# Side-chain recognition between a nanobody and an ArnR1-like winged helix protein

The target was an ArnR1-like winged helix-turn-helix domain-containing protein from a Candidatus Bathyarchaeota archaeon.

Target sequence, possibly a single domain of the protein: MGDAIGAILRLLEDGEWHDINEILAVTRLSREGLLKVLKFLESFGFIVISSENGCVMLREEVRELLLRIQRRAGCSTGC

Starting nanobody, numbered sequentially rather than by an antibody scheme: QVQLQESGGGLVQAGGSLRLSCVASGRTAGLDDMVWFRQAPGKERKFVAAIEDGRTSYAESVKGRFTISRDNAKNTVHLQMNSLKPEDTAVYYCHSEDDDTGEHYWGKGTQVTVSS

Predicted starting complex, target first:
Amino acid sequence: MGDAIGAILRLLEDGEWHDINEILAVTRLSREGLLKVLKFLESFGFIVISSENGCVMLREEVRELLLRIQRRAGCSTGC
Amino acid sequence: QVQLQESGGGLVQAGGSLRLSCVASGRTAGLDDMVWFRQAPGKERKFVAAIEDGRTSYAESVKGRFTISRDNAKNTVHLQMNSLKPEDTAVYYCHSEDDDTGEHYWGKGTQVTVSS
């Protein structure tokens, strides 16, 4: 479960919409399992789900937070 | 119990076209989605296009150039690739998940090489 959540968040870090079937293939979850994880992430405010278009995106404020964490953790020769 | 087989790859010059096919055989009743991915040498596998119940979606890098379609009677999905660029060079894989069993199926892949 944690591996699947991490994989989803990593996929969504580009700030773009991603097809639910793309996410299904990447995570190797059953469709039922994926929908449960996505509903969980939506209920906690991590993602936006477009049911009409069958796609998912990371909420902007969450994406900005994740990018700040990466900068602190991933600082390299340029700092 | 399901086998996916890609075909239609090859060598083509930039600006050219190819049409890929993915044929599903075996126990296909639960296969409602079909997804194309591609993998360039040394890179991770990337989403290209998906079709589910007539709904289609595309990676931004291929929108307007690639078209995914399905032959309902033949359990076959096609990827029409136009205006090909060298960056489209990759092994192209098709994928489906059996909605009844949750099992994931991948084809063996077909090589597309676009020369400039």
């Amino acid at each position: 479960m944690g591996d699947a959540i991490g994989a989803i968040l990593r996929l969504l870090e580009d700030g773009e919409w991603h097809d639910i079937n793309e996410i299904l293939a990447v995570t190797r979850l059953s469709r039922e399992g994926l929908l449960k994880v996505l509903k969980f992430l939506e209920s906690f405010g991590f993602i936006v789900i477009s049911s009409e278009n069958g796609c998912v995106m990371l909420r902007e404020e969450v994406r900005e937070l994740l990018l700040r964490i990466q900068r602190r953790a991933g600082c390299s020769t340029g700092c | 119990q399901v086998q996916l087989q890609e075909s239609g790859g090859g060598l083509v010059q930039a600006g050219g076209s190819l049409r890929l096919s993915c044929v599903a055989s075996g126990r296909t009743a639960g296969l409602d989605d079909m997804v194309w991915f591609r993998q360039a040498p040394g890179k991770e596998r990337k989403f290209v296009a998906a079709i589910e119940d007539g709904r289609t979606s595309y990676a931004e890098s291929v929108k307007g150039r690639f078209t995914i379609s399905r032959d309902n009677a033949k359990n076959t999905v096609h990827l029409q690739m136009n205006s090909l660029k060298p960056e489209d060079t990759a092994v192209y894989y098709c994928h489906s998940e059996d909605d009844d069993t949750g099992e994931h199926y991948w084809g063996k892949g077909t090589q597309v090489t676009v020369s400039s």

All structures and binding outcomes described here were computed, not measured.

## 1. R55P

The change R55P, in CDR2 of the nanobody, was predicted to impair binding. Arg55 had formed a salt bridge with target Asp19 and had lain against target Asn53, donating a hydrogen bond to its backbone. Proline kept no lasting contact with the target. Its short ring has neither the reach nor the hydrogen-bond donors of arginine, which probably accounted for the loss. The starting sequence remained the working design.

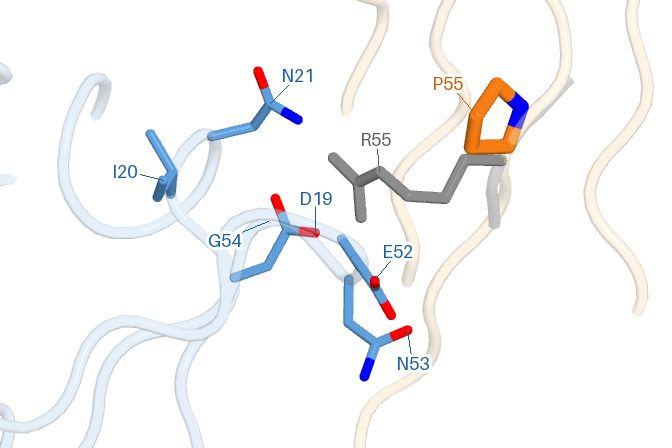
R55P is shown near target Asp19, Asn53 and Gly54, with the old side chain in gray, the new one in orange and target residues in blue. These views use one predicted model apiece and draw its polar contacts as dashes; the text goes by what most predictions agree on, which may be fewer bonds.

## 2. E52K and S57I

Made together in CDR2, E52K and S57I were predicted to be strongly deleterious, and the variant could not be placed reliably on the target. In the working design, Glu52 had made a hydrogen bond to target Asn21 and a salt bridge to target Arg31, while Ser57 had rested against target Asp19 and hydrogen-bonded to it.

Lysine would bring a positive charge toward an arginine, and isoleucine would offer a carboxylate only hydrocarbon in place of a hydroxyl. Either mismatch could have been responsible. Both changes were discarded.

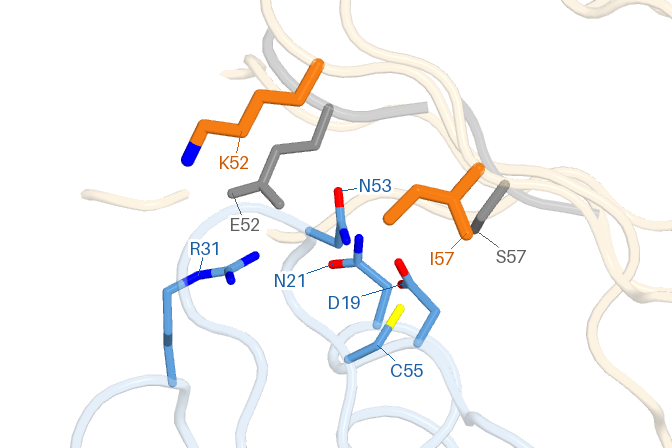
E52K and S57I are shown with target Asp19, Asn21, Arg31 and Asn53.

## 3. G102D

G102D, in CDR3, was predicted to improve binding. Gly102 had only grazed target Ser30, whereas aspartate supplied a side chain that settled against it. Elsewhere, nanobody Glu97 lost a hydrogen bond to the backbone of target Arg31.

The fuller contact may have outweighed that loss, and a negative charge plausibly suited a target loop that led directly into an arginine. Asp102 entered the working design.

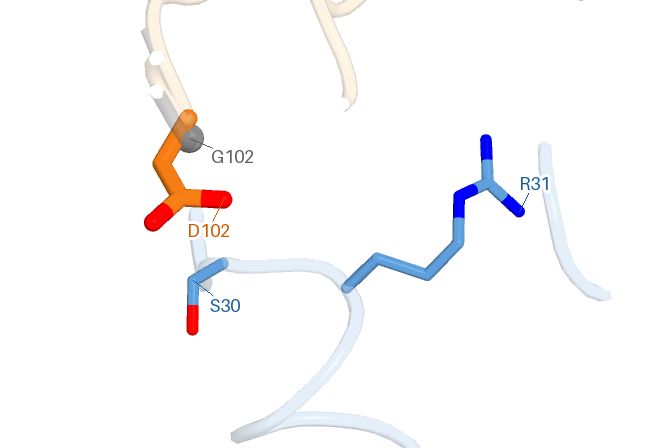
G102D is shown beside target Ser30 and Arg31.

## 4. D33S

The CDR1 change D33S was predicted to be neutral. Asp33 had lain against target Asn21 and formed a salt bridge with target Arg31. Serine gave up the salt bridge, but stayed against Asn21 and added a hydrogen bond to it. One polar interaction apparently compensated for the other, suggesting that a small polar residue could serve here without a charge. The working design kept Asp33.

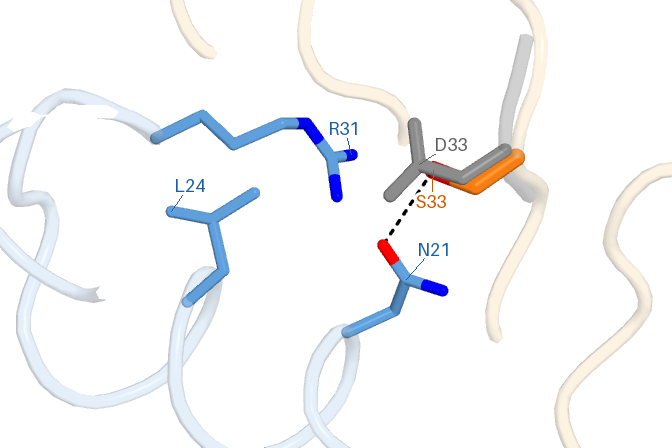
D33S is shown with target Asn21, Leu24 and Arg31.

## 5. D33E and R55Y

Combining D33E in CDR1 with R55Y in CDR2 was predicted to impair binding severely. No dependable model of the complex emerged. Beforehand, Asp33 had engaged target Asn21 and Arg31, and the steady contact of Arg55 in this working design had been with target Asn53.

Glutamate preserves the charge of aspartate but carries it one methylene farther out, which might have spoiled the fit. Tyrosine replaces a flexible cation with a rigid, neutral ring. The two effects could not be separated, and neither change was kept.

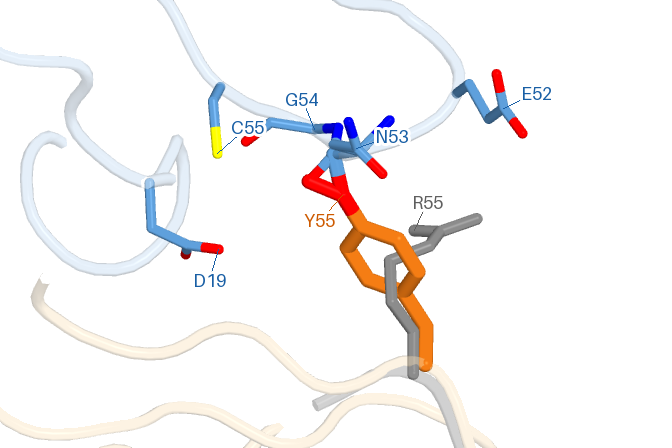
R55Y, one of the two changes, is shown near target Asp19, Glu52, Asn53 and Gly54.

## 6. H104R

H104R, in CDR3, was predicted to be highly deleterious and left the position of the nanobody on the target uncertain. His104 had fitted against target Leu24 and Arg28 and had hydrogen-bonded to the backbone of Arg28 and Leu29.

Bonds to a backbone demand a particular distance and direction, which the compact imidazole ring seemed to supply. Arginine is longer, and it would also have placed a full positive charge near target Arg28. His104 stayed in the working design.

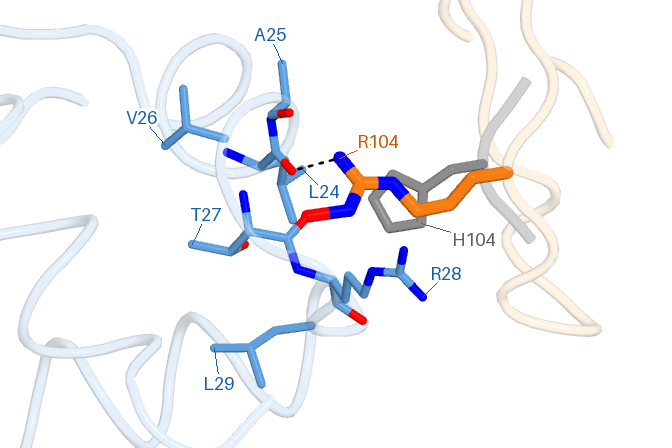
H104R is shown alongside the target segment from Leu24 to Leu29.

## 7. D102T

A large loss of binding was predicted for D102T in CDR3. Threonine lay against target Ser30 just as aspartate had, but nanobody Glu97 lost the salt bridge that it made with target Arg31 in the working design.

Touching Ser30 was evidently not enough. The missing negative charge, or the effect of a β-branched residue on the shape of the loop, may have mattered, although the contacts did not establish why the penalty was so large. Asp102 was retained.

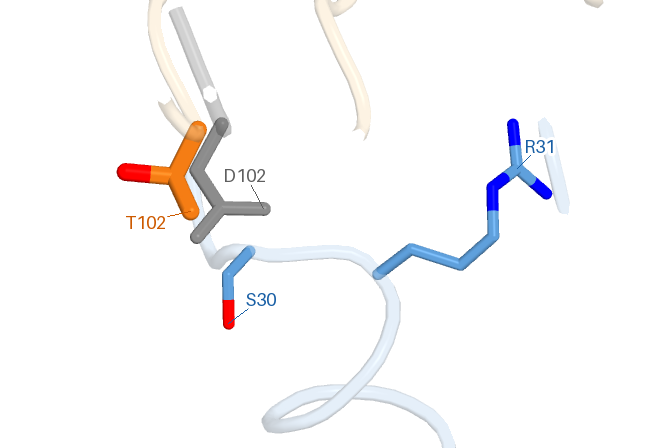
D102T is shown next to target Ser30 and Arg31.

## 8. E97N

The change E97N, also in CDR3, was predicted to be beneficial. Glu97 had rested against target Leu24 and paired with target Arg31. Asparagine preserved the leucine contact without the salt bridge, so the gain could not be traced to any new interaction.

One possibility was that a shorter, neutral side chain cost less to bury beside a leucine, particularly with other nanobody carboxylates already gathered around Arg31. The result also cast doubt on the loss of this same salt bridge as the explanation for D102T. Asn97 was carried forward.

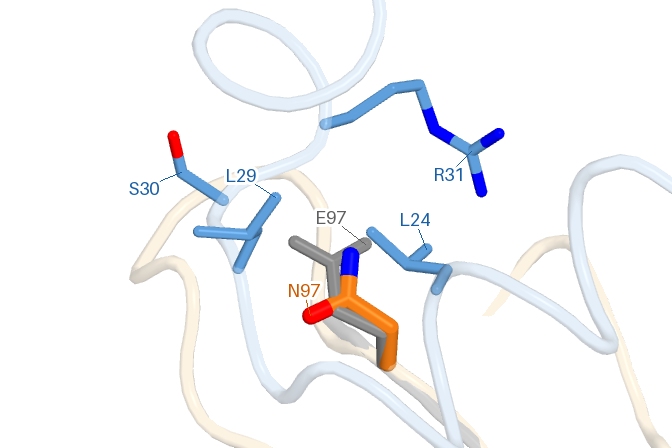
E97N is shown with target Leu24, Leu29, Ser30 and Arg31.

## 9. A50I

A50I, in CDR2, was predicted to impair binding greatly, and the modelling found no convincing placement for the variant. Ala50 had made only glancing contact with target Asp19. That light touch did not necessarily mean there was room to fill: a branched hydrophobic side chain may have crowded the aspartate or shielded it from water without offering a polar partner. The working design kept alanine.

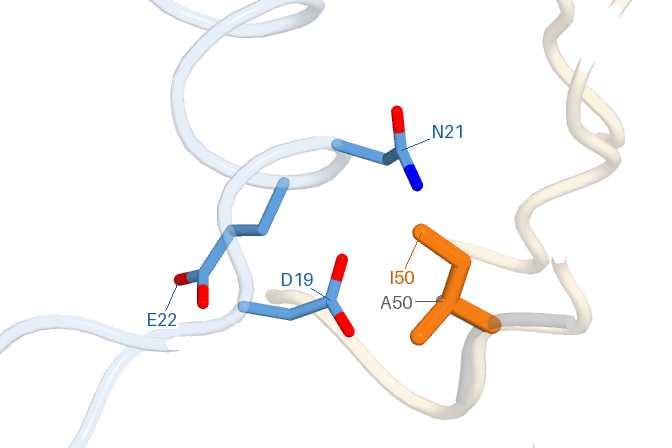
A50I is shown near target Asp19, Asn21 and Glu22, with the variant laid onto the pose of the earlier design.

## 10. D32N and E52H

Together, D32N in CDR1 and E52H in CDR2 were predicted to improve binding. Residue 32 had no persistent target contact in either form. At position 52, the hydrogen bond to target Asn21 and the salt bridge to target Arg31 gave way to close contact between the histidine and both residues. Nanobody Arg55 also lost a salt bridge with target Asp19.

A flat imidazole can lie against amide and guanidinium groups, and removing two acidic side chains may have eased repulsion within the nanobody. Although only residue 52 touched the target, the benefit could not be assigned to either change alone. Both joined the working design.

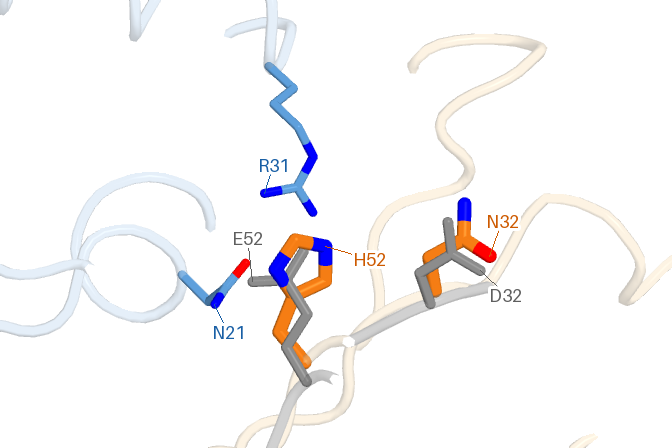
D32N and E52H are shown with target Asn21 and Arg31.

## 11. S57N

Predicted binding was essentially unchanged by S57N in CDR2. Like serine, asparagine lay against target Asp19 and hydrogen-bonded to it. It also reached the backbone of target Asn53 with a hydrogen bond, while nanobody Arg55 gained contact with target Gly54.

The additions brought no clear advantage, perhaps because exposed hydrogen bonds largely replace bonds to water. Either small donor seemed to satisfy Asp19, and Ser57 remained.

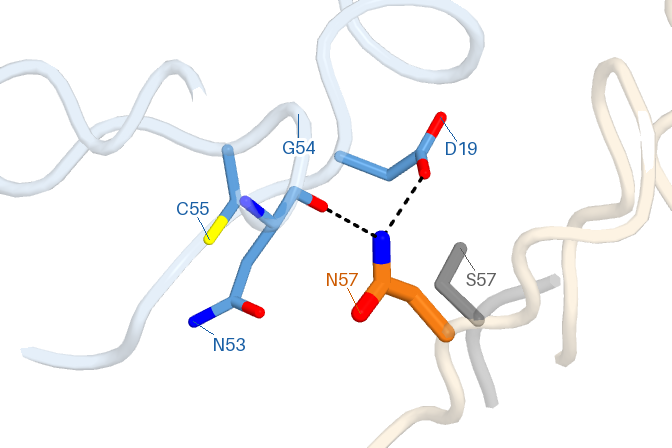
S57N is shown with target Asp19, Asn53 and Gly54.

## 12. A29S

A29S, in CDR1, was predicted to be neutral. Neither alanine nor serine made sustained contact with the target, so the added hydroxyl presumably had no partner across the interface. The change was not adopted.

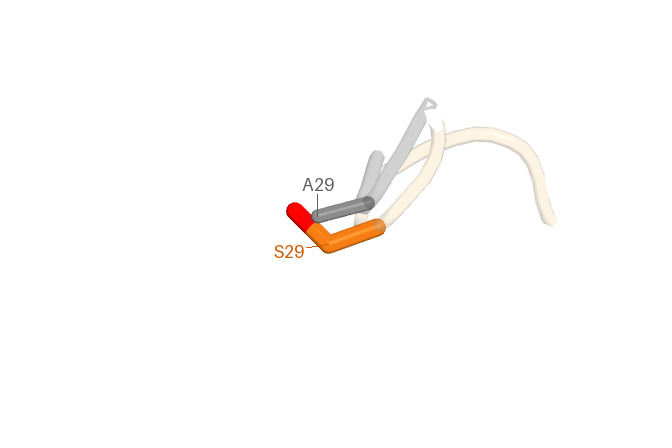
A29S is shown with no target residue close enough to be drawn.

## 13. T56I

The CDR2 change T56I was predicted to have little effect on binding. Residue 56 stayed clear of the target before and after, although the neighboring Arg55 came to rest against target Gly54. Isoleucine shares the β-branching of threonine and may have preserved the local backbone shape. The working design kept Thr56.

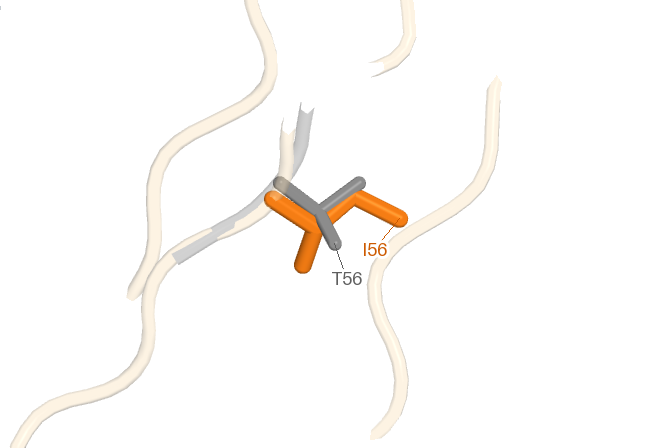
T56I is shown, with no target residue within drawing range.

## 14. D100Y

For D100Y in CDR3, the predicted effect was neutral. Neither the aspartate nor the much larger tyrosine engaged the target consistently. Despite lying in a loop that supplied much of the interface, this position tolerated a shift in both size and charge, probably because it faced solvent. Asp100 was left in place.

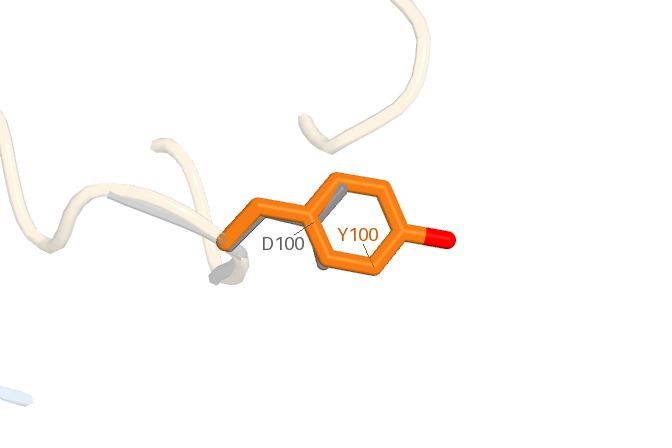
D100Y is shown without target residues, none being near enough to draw.

## 15. H104R

H104R was tried again, in a working design that now included D32N, E52H and E97N, and was predicted to impair binding. This time the complex could be modelled. Arginine kept the contact with target Leu24 and hydrogen-bonded to the backbone of Leu24, Thr27 and Leu29, but lost the contact and backbone bond that histidine had made with Arg28.

In the nanobody framework, Phe37 also lost contact with target Glu22, and Trp106 with target Ala25. Accommodating the longer side chain may therefore have shifted these aromatic residues on the target helix, at a cost that the new hydrogen bonds did not repay. His104 was again retained.

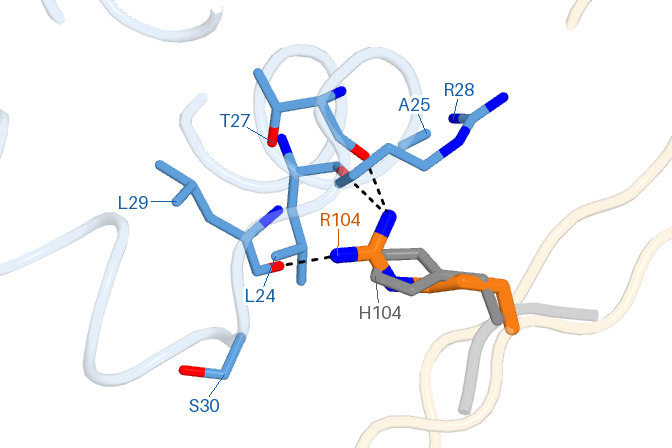
H104R is shown with target Leu24, Ala25, Thr27, Arg28 and Leu29.

## 16. N97H

The CDR3 change N97H was predicted to leave binding about the same. Asparagine had touched only target Leu24, whereas histidine also reached target Ser30 and Arg31, a broader contact that yielded no clear gain. Both residues are polar and largely uncharged, consistent with the idea that this site suited a neutral side chain better than glutamate. Asn97 stayed.

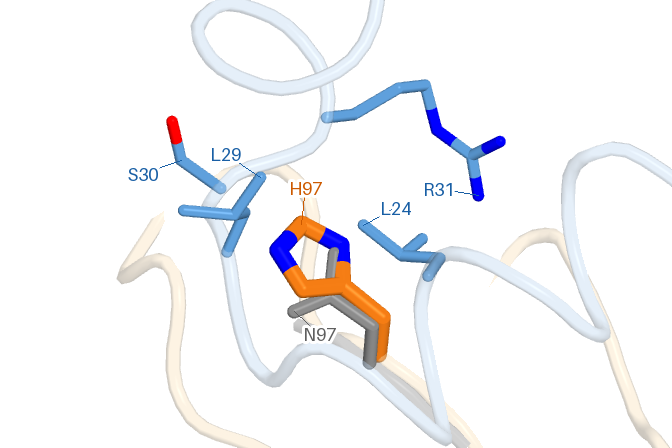
N97H is shown with target Leu24, Ser30 and Arg31.

## 17. D99M

D99M, in CDR3, was predicted to be strongly deleterious. Asp99 had lain against target Arg31 and formed a salt bridge with it, but methionine merely brushed the arginine. Nanobody Asp102 gained a hydrogen bond to the Arg31 backbone, which evidently did not compensate.

Unlike the ion pairs given up at positions 33, 52 and 97, this one appeared hard to spare, at least with Glu52 and Glu97 already gone and a nonpolar residue as the replacement. The working design kept Asp99.

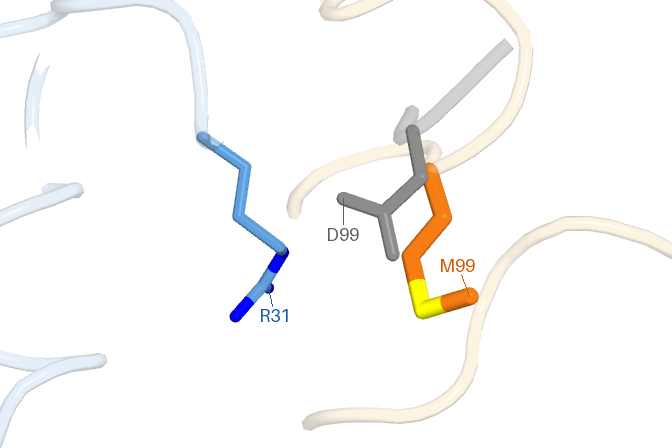
D99M is shown beside target Arg31.

## 18. D33L and D102G

The pairing of D33L in CDR1 with D102G in CDR3 was predicted to impair binding drastically, and no trustworthy bound arrangement was obtained. Asp33 had contacted target Asn21 and formed a salt bridge with Arg31, while Asp102 had rested against target Ser30.

Leucine could reproduce neither the salt bridge of aspartate nor the hydrogen bond of serine, and glycine reversed an earlier favorable change. Both may have contributed, in unknown shares, and neither was kept.

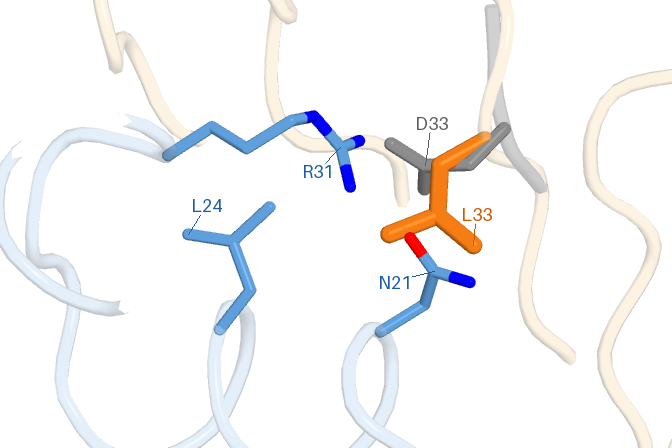
D33L is shown near target Asn21, Leu24 and Arg31, with the variant laid onto the pose of the earlier design.

## The resulting design

The best design carried D32N, E52H, E97N and G102D. It was predicted to bind far better than the starting nanobody, and its interface was modelled with confidence.

Final sequence: QVQLQESGGGLVQAGGSLRLSCVASGRTAGLNDMVWFRQAPGKERKFVAAIHDGRTSYAESVKGRFTISRDNAKNTVHLQMNSLKPEDTAVYYCHSNDDDTDEHYWGKGTQVTVSS

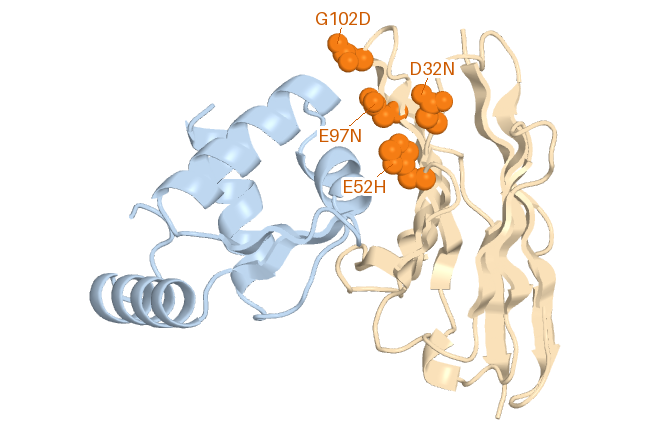
The whole final complex is shown with the target in pale blue, the nanobody in pale orange and the side chains that differ from the start as orange spheres.

## What the target wanted from a binder

In the models, the nanobody covered the target helix running from Asn21 to Val26. Val35 met target Asn21, Phe47 met Asp19 and Glu22, Phe37 met Glu22, Ala25 and Val26, and His95 and Trp106 met Ala25. These mostly aromatic or hydrophobic residues were never varied, so their importance was inferred from contacts alone.

Around target Arg31, the predictions favored selective placement of negative charge: aspartate at nanobody position 99 for the salt bridge, and aspartate at 102 against target Ser30. Position 33 accepted aspartate or serine. Position 97, beside target Leu24, did better with asparagine or histidine than with glutamate, and histidine at 52 was favored in combination with Asn32.

At the flanks, the predictions favored histidine at 104 for the backbone of target Arg28 and Leu29, arginine at 55 against target Asn53, and a small hydrogen-bond donor at 57 and alanine at 50 near target Asp19. Positions 29, 56 and 100 were indifferent to the changes tried.

The predictions argued against proline at 55, isoleucine at 50, methionine at 99, threonine at 102 and arginine at 104. Lys52 with Ile57, Glu33 with Tyr55, and Leu33 with Gly102 were disfavored as pairs. Overall, they favored compact polar side chains matched to their partners in length and charge, and additional contacts alone did not ensure better predicted binding.